The target was the endodeoxyribonuclease RusA.

Target sequence: MTYAGEVRGQGRPRFARSGHAYKDAASRAYEERLAQCWVEQSGACFDGPVRVSVSVWRHLPRSKPKGVTEEPDTLKPDADNIAKAVLDALNGVAWRDDSQVVALSVRKFPRRRVPTDTDILYVVVESEEL

Starting minibinder sequence: DKFEKRFENKIMVFYIFADSGEYRLAKHALRELIAFLEAREESDEFDDDSREIKKLFEKILDAFKKGNPEKGVEIFYEFLEELQ

A model of the two together, with the target as the first chain:
Amino acid sequence: MTYAGEVRGQGRPRFARSGHAYKDAASRAYEERLAQCWVEQSGACFDGPVRVSVSVWRHLPRSKPKGVTEEPDTLKPDADNIAKAVLDALNGVAWRDDSQVVALSVRKFPRRRVPTDTDILYVVVESEEL
Amino acid sequence: DKFEKRFENKIMVFYIFADSGEYRLAKHALRELIAFLEAREESDEFDDDSREIKKLFEKILDAFKKGNPEKGVEIFYEFLEELQ
Repeated sequence: MTYAGEVRGQGRPRFARSGHAYKDAASRAYEERLAQCWVEQSGACFDGPVRVSVSVWRHLPRSKPKGVTEEPDTLKPDADNIAKAVLDALNGVAWRDDSQVVALSVRKFPRRRVPTDTDILYVVVESEEL
Repeated sequence: DKFEKRFENKIMVFYIFADSGEYRLAKHALRELIAFLEAREESDEFDDDSREIKKLFEKILDAFKKGNPEKGVEIFYEFLEELQ
């Protein structure tokens, strides 16, 4: 799955006056966009154990000197929060339950100067074979 | 247009993985790119150039499947030179 747009992470939970935890509207909308992206590009729902790989590329800021062609992506959102947002979005969509995810890898690739300001989230889901 | 932008993004994903030596992920990116082109084949807008591009990426994927990703990358760069 190739998602082109702002890469978000899972934020801190919000709490209602009842003390019940809830997710804000922007986080729900992002997860819906990821889920729809998966359905449009893959559509698979895995029944068995899966491996999930999450890759992130964000464009190099225009403020960097032109001689800088790449740098490590050390900006927020953190890699673990990016992965949590992906898992939450694809739960019940790409797989039935998060317990099916037996391996998870997340990588923020070095930021690179690109002609456009496009950021990319790339997600691979594979059956775990013996 | 929206198709061209999505196509460019999928090529960029393949290029970044190939350039990083991430050949397992590059192979996944190739399969998704080919599937994206196959989905468009049902469109009246899928012309002869699109068919030739799809055949080229199928040849690249075959090189990866045969354990020769370096040959696949060579074919890809020759393609970029011929179209640019």

All structures and binding changes described here came from computational prediction, not from laboratory measurement.

Our calculations indicated that K5→Y/V13→S/E22→M/L25→P strongly disfavored complex formation. The mutant could not be placed reliably on the target. In the starting template, the binder's V13 (helix 1) had rested against target W57 and Y122, and its loop residue E22 had formed a salt bridge with target R107. Serine offered less nonpolar surface, methionine had no charge, and proline may have distorted helix 2, but these effects could not be separated.

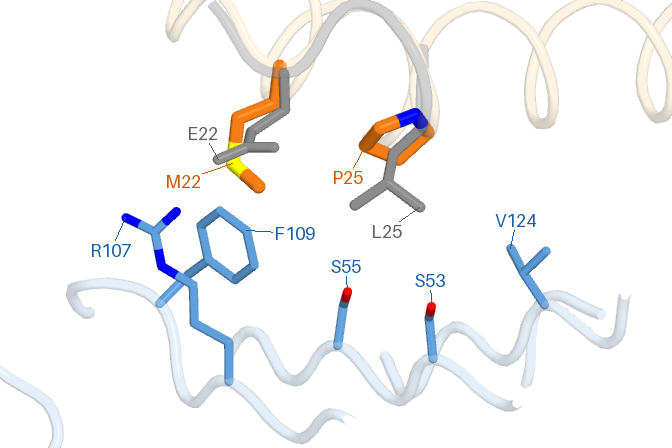
E22→M and L25→P laid onto the earlier design's pose near target S53, S55, R107, F109 and V124, with old side chains gray, new ones orange and target residues blue. These views use one predicted model apiece and draw its polar contacts as dashes; only those that persist from model to model count as bonds in the text.

Benchmarked against the template, the K5→S/N9→G/K10→R/E22→I mutant ranked lower for predicted binding. Its placement was also uncertain. On binder helix 1, N9 had touched target I120 and K10 had hydrogen-bonded to target Q41. Glycine may have loosened that helix, and isoleucine could not replace the salt bridge of E22.

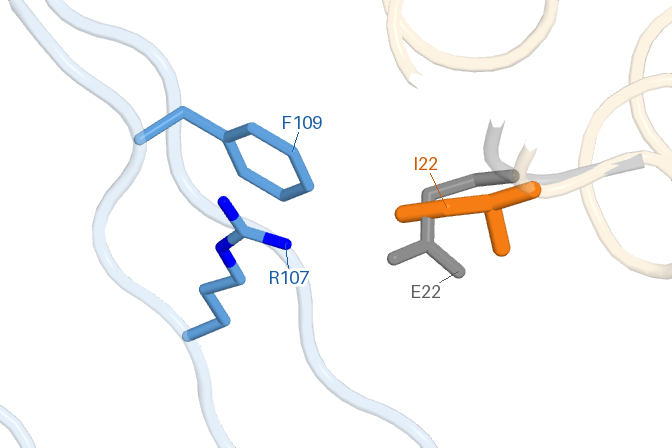
E22→I near target R107 and F109.

When D19→E/A29→V was introduced into the template, predicted binding held steady, and the template was kept. The longer acid at binder position 19, in helix 1, preserved the salt bridge to target R112. Valine in helix 2 retained the backbone hydrogen bond to target Y122 and added side-chain contact with it, so both sites seemed to accept modest growth.

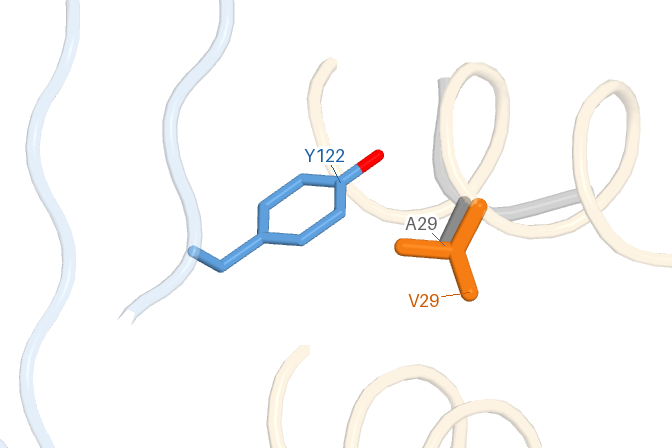
A29→V beside target Y122.

The calculations indicated that I16→V/F17→G strongly disfavored association. No dependable binding arrangement emerged. Both helix 1 residues had lain against target W57, and F17 had also covered target S55, F109 and Y122. Removing that ring with nothing to replace it probably left the aromatic patch uncovered, while glycine may have weakened the helix.

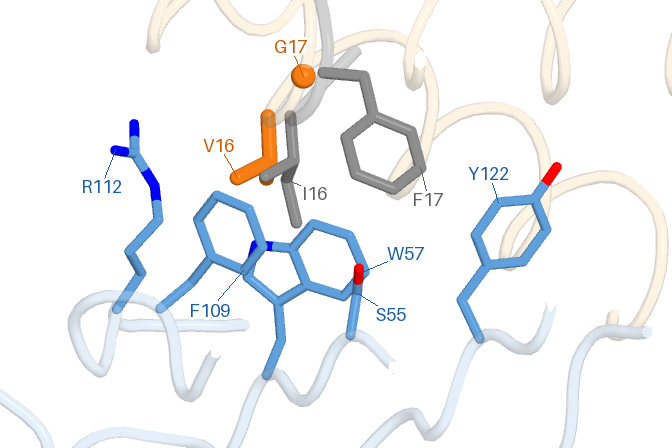
F17→G and I16→V near target S55, W57, F109, R112 and Y122.

Compared with the template, the M12→L/V13→N mutant ranked lower for predicted binding. Binder residue 12 shifted from target I120 to W57 and V114. N13 hydrogen-bonded to target T2 and still met Y122, but lacked valine's contact with W57. A polar amide may have suited this largely nonpolar site poorly, although the leucine could have contributed.

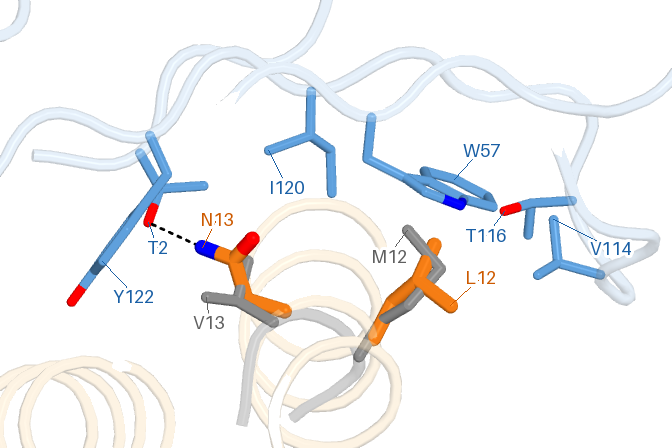
V13→N and M12→L near target T2, W57, V114, T116, I120 and Y122.

With M12→L/V13→W/F17→H/A29→E in the template, predicted binding declined sharply. The model found no convincing complex. Tryptophan may have crowded the space valine occupied by target W57 and Y122, while histidine and glutamate brought more polar groups to the same aromatic surface.

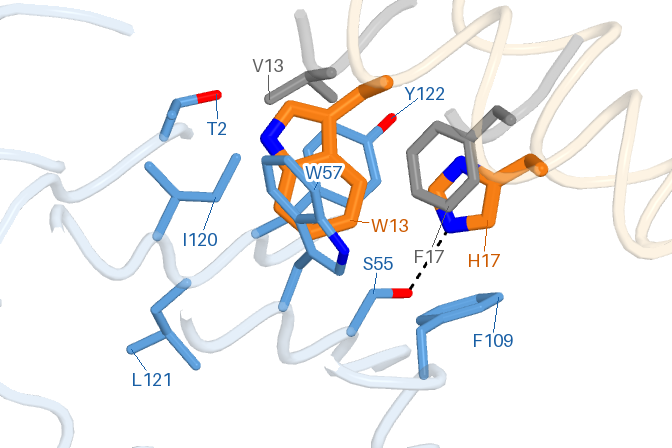
V13→W and F17→H near target T2, S55, W57, F109, I120, L121 and Y122.

Our calculations indicated that N9→A/I16→N/F17→A/S20→F favored complex formation, and this mutant became the template. Binder S20 had only grazed target F109, whereas F20 lay against W57, F109, P110 and R112. N16 and the small A17 both still met target W57, and A9 only brushed I120. In effect, the aromatic ring had moved one turn along helix 1. That may explain why losing F17 was acceptable here, though no substitution was tested alone.

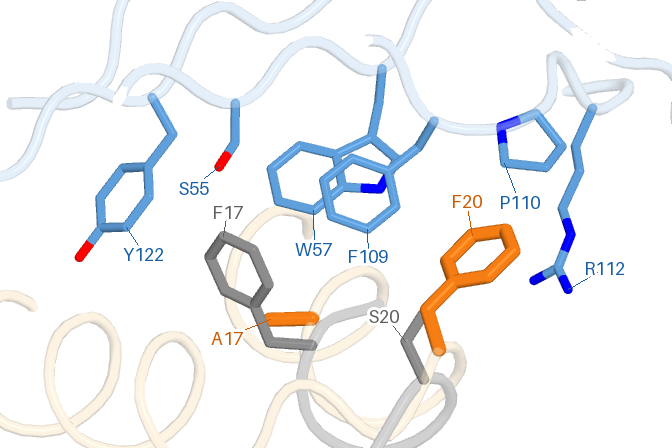
S20→F and F17→A near target S55, W57, F109, P110, R112 and Y122.

Against this template, the K10→Q/L25→Y mutant ranked lower for predicted binding. Binder residue 10 exchanged its hydrogen bond to target Q41 for one to T2. In helix 2, tyrosine bonded to target S53 but gave up leucine's contact with Y122. The binder's R6 also lost its salt bridge to target E40, and its M12 left target I120, suggesting that the new polar contacts came at the cost of overall fit.

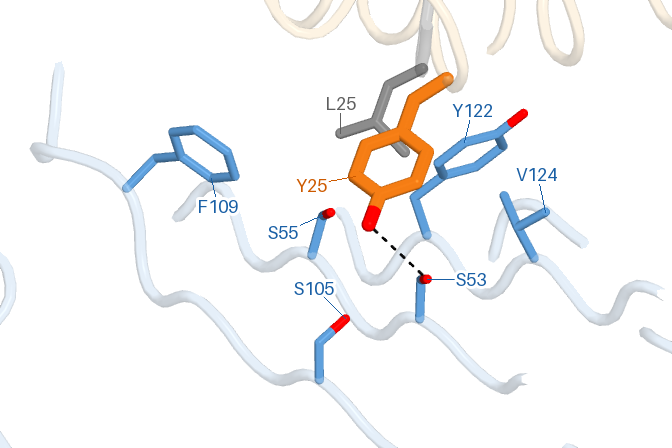
L25→Y near target S53, S55, S105, F109, Y122 and V124.

When H28→M/E32→D was introduced into helix 2, predicted binding was about unchanged, and neither substitution was adopted. M28 stayed against target V124 and made a backbone hydrogen bond to Y122, but no longer reached E126. The shorter D32 kept its hydrogen bond to target Y122 while losing the one to the M1 backbone. Binder M12 and V13 also slipped off target I120, so gains and losses may have balanced.

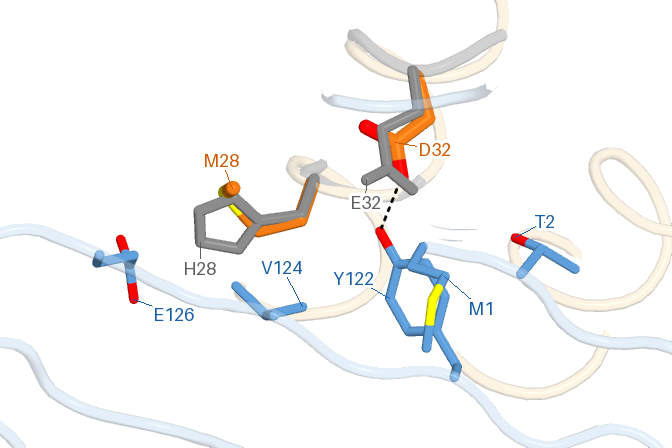
H28→M and E32→D near target M1, T2, Y122, V124 and E126.

According to the calculations, V13→H/E22→S strongly disfavored complex formation. The binder's position could no longer be assigned reliably. Histidine was plausibly too large and polar for valine's niche among target T2, I120 and Y122. Serine also removed the charge facing target R107 and much of the side chain that had met F109.

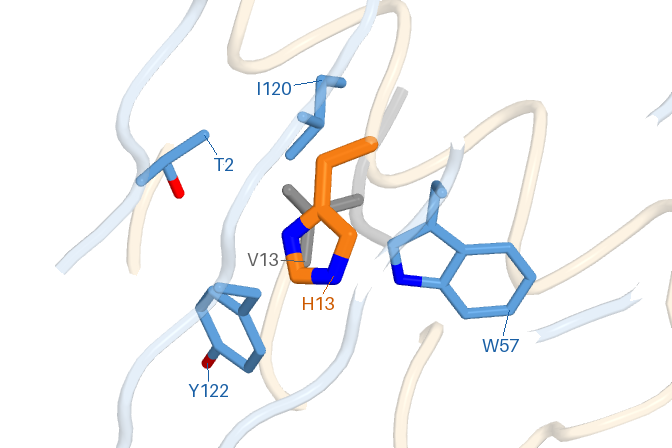
V13→H near target T2, W57, I120 and Y122.

Benchmarked against the template, the R6→E/E22→R mutant ranked about equally for predicted binding and was not carried forward. Binder residue 6, in helix 1, lost its salt bridge to target E40. R22 put a positive charge close to target R107, yet still lay against F109. Neither original salt bridge therefore appeared essential, which cast doubt on lost charge as the explanation for the earlier mutants at position 22.

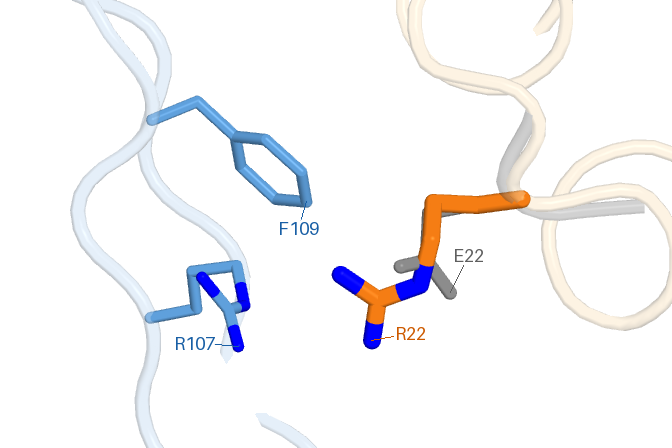
E22→R near target R107 and F109.

When V13→A/F20→D/R31→K/E74→S was introduced, predicted binding declined. Binder positions 31 (helix 2) and 74 (helix 4) had no lasting target contact before or after, and A13 retained only target Y122. D20 gained a hydrogen bond to target W57 and a salt bridge to R112 and still touched F109, but no longer covered P110. These polar bonds may have been a poor exchange for the broad face of phenylalanine.

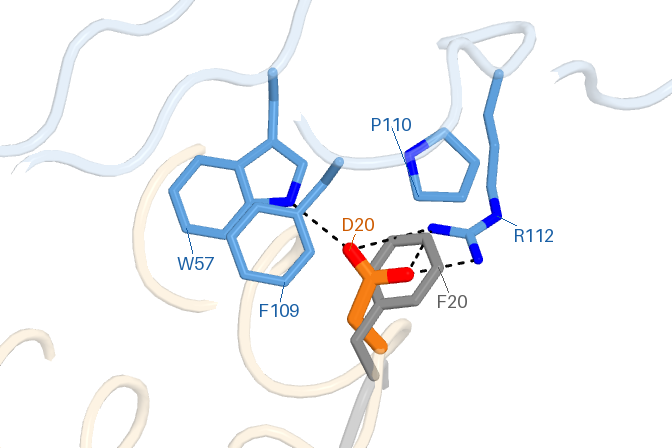
F20→D near target W57, F109, P110 and R112.

Our calculations indicated that F20→I/L25→K strongly disfavored association. No trustworthy complex was obtained. Branched isoleucine probably could not reproduce the flat ring's fit against target F109 and P110, and lysine put a charge where leucine had met target Y122. Either change could have been responsible.

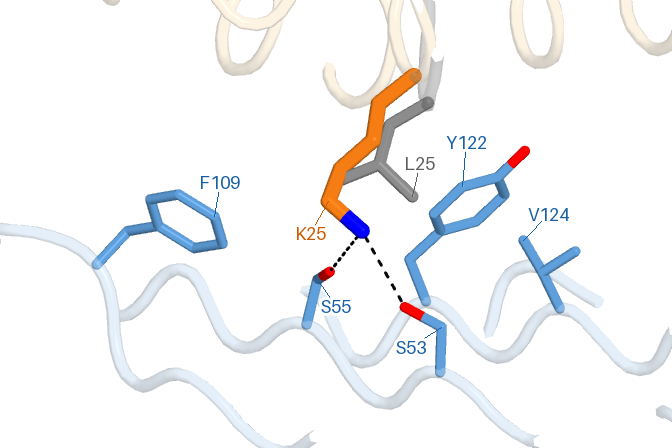
L25→K near target S53, S55, F109, Y122 and V124.

Relative to the template, the E32→D/E78→D mutant ranked higher for predicted binding and replaced it. D32 again kept target Y122 and released M1, while position 78, in helix 4, remained away from the target. Binder H28 gained packing and a backbone hydrogen bond with target Y122, though F20 lost target W57. Helix 2 may have settled more favorably, but E32→D had been neutral alongside H28→M, so its own contribution remained uncertain.

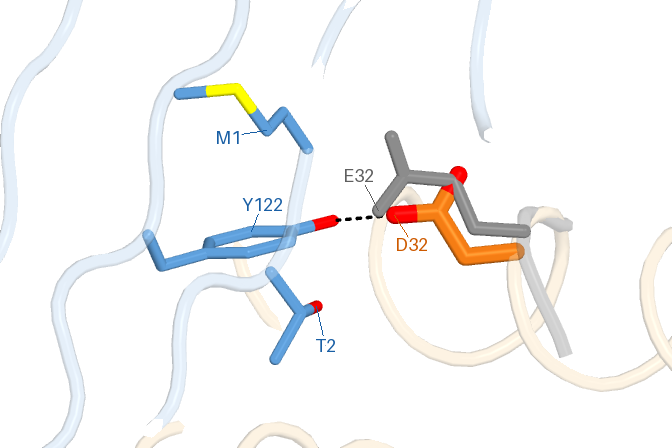
E32→D near target M1, T2 and Y122.

On introducing R6→N/V13→A, predicted binding held steady, and the template stayed in place. N6 lost arginine's faint contact with target E40, and A13 gave up target T2 and I120 while keeping Y122. New contacts may have compensated: binder K2 paired with target E40, Y15 met target P115, and D19 formed a backbone hydrogen bond with target R112.

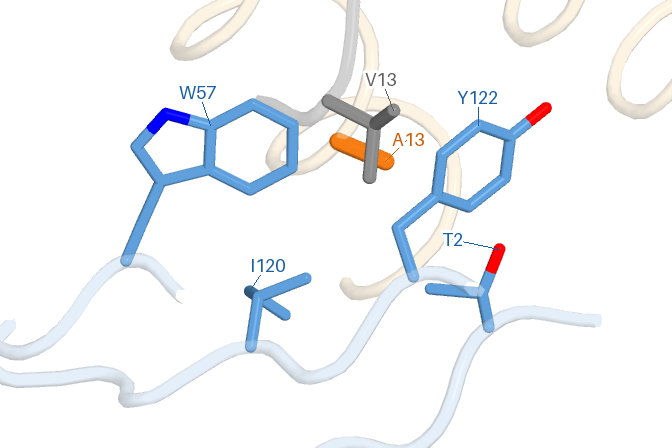
V13→A near target T2, W57, I120 and Y122.

The calculations indicated that R24→D/A29→Y strongly disfavored complex formation. The model could not settle on a placement. In helix 2, R24 had paired with target E126 while lying near the like-charged R51, and aspartate reversed both relationships. Tyrosine may also have been too bulky at position 29, close against target Y122, where the smaller valine had been tolerated.

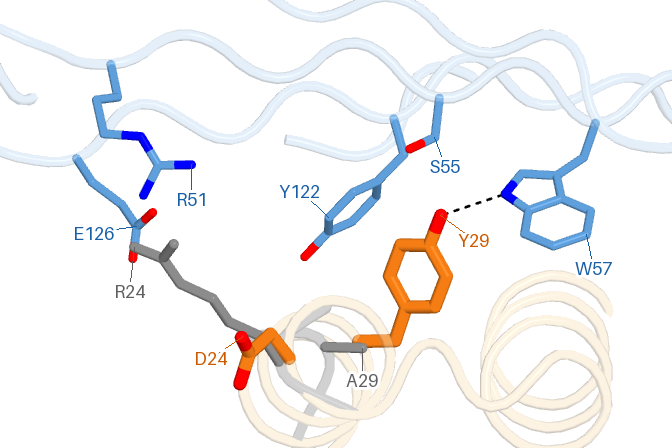
A29→Y and R24→D near target R51, S55, W57, Y122 and E126.

Measured against the template in the model, the F7→L/K10→M mutant ranked higher for predicted binding and was adopted. Binder residue 7 made no persistent target contact in either form. M10 gave up lysine's hydrogen bond to target Q41 and only skimmed T2. Elsewhere, binder V13 gained target W57 and R6 met target Q41, while R24 lost its salt bridge to target E126. The direct contacts did not explain the gain, though helix 1 may have seated better.

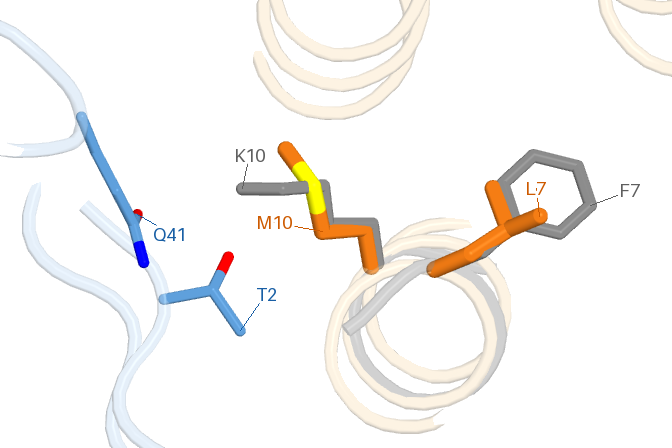
K10→M and F7→L near target T2 and Q41.

When R6→Q/F36→Y was introduced, predicted binding improved, making this mutant the template. Q6 traded arginine's contacts with target E40 and Q41 for a hydrogen bond to the backbone of target T2, a suitable partner for a neutral amide. Y36, in helix 2, lightly touched target Q41, and binder R40 bonded to the backbone of target E40. These contacts may have secured this edge of the interface, despite binder R24 approaching target R51.

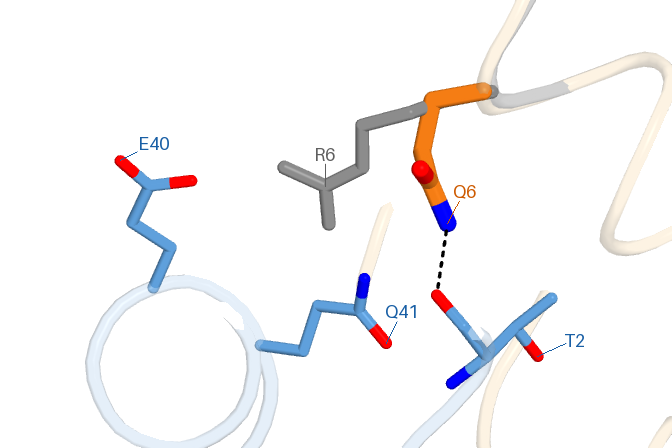
R6→Q near target T2, E40 and Q41.

Our calculations indicated that M10→Q/V13→A was roughly neutral toward complex formation, so the template was retained. Q10 hydrogen-bonded to target T2, against which methionine had rested. A13 kept target Y122 but lost T2, W57 and I120, and binder H28 lost its hydrogen bond to target E126. New contacts from binder K2, E8 and M12, to target E40, T116 and V114 respectively, may have offset these losses.

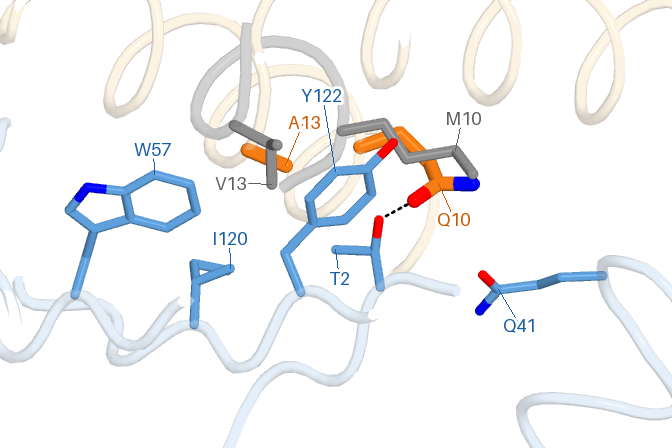
V13→A and M10→Q near target T2, Q41, W57, I120 and Y122.

The best design carried R6→Q/F7→L/N9→A/K10→M/I16→N/F17→A/S20→F/E32→D/F36→Y/E78→D. It ranked far above the starting binder for predicted binding, and its interface was modelled with confidence.

Final sequence: DKFEKQLEAMIMVFYNAADFGEYRLAKHALRDLIAYLEAREESDEFDDDSREIKKLFEKILDAFKKGNPEKGVEIFYDFLEELQ

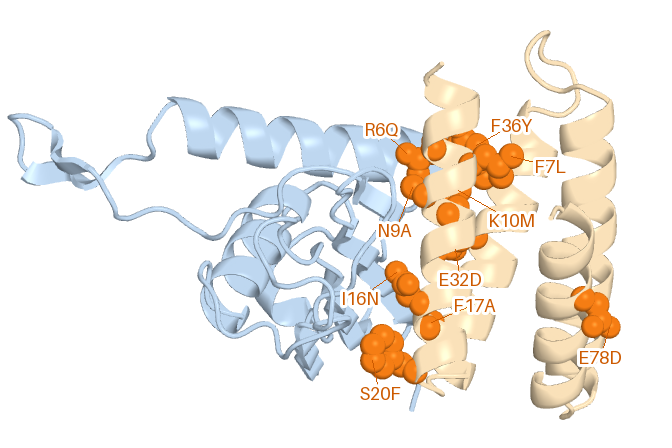
The whole final complex, with the target pale blue, the binder pale orange and side chains that differ from the start as orange spheres.

Overall, the predictions favored covering the target's W57, F109, I120 and Y122 with well-fitting nonpolar groups from binder helices 1 and 2. They favored phenylalanine at binder position 20, against target F109, P110 and R112, paired with alanine at 17. Valine or alanine suited positions 13 and 29, and leucine suited 25. Around this core, the preferred design placed binder Q6 and M10 at target T2, H28 and D32 at target Y122, and an acid at 19 facing target R112. Salt bridges from positions 6, 22 and 24 appeared dispensable.

The predictions argued against large or polar residues at 13, bulky or charged ones at 29, proline, lysine or tyrosine at 25, glycine in helix 1, and removing the ring at 17 or 20 without supplying another. Because every mutant combined substitutions, these preferences were inferred from groups of changes.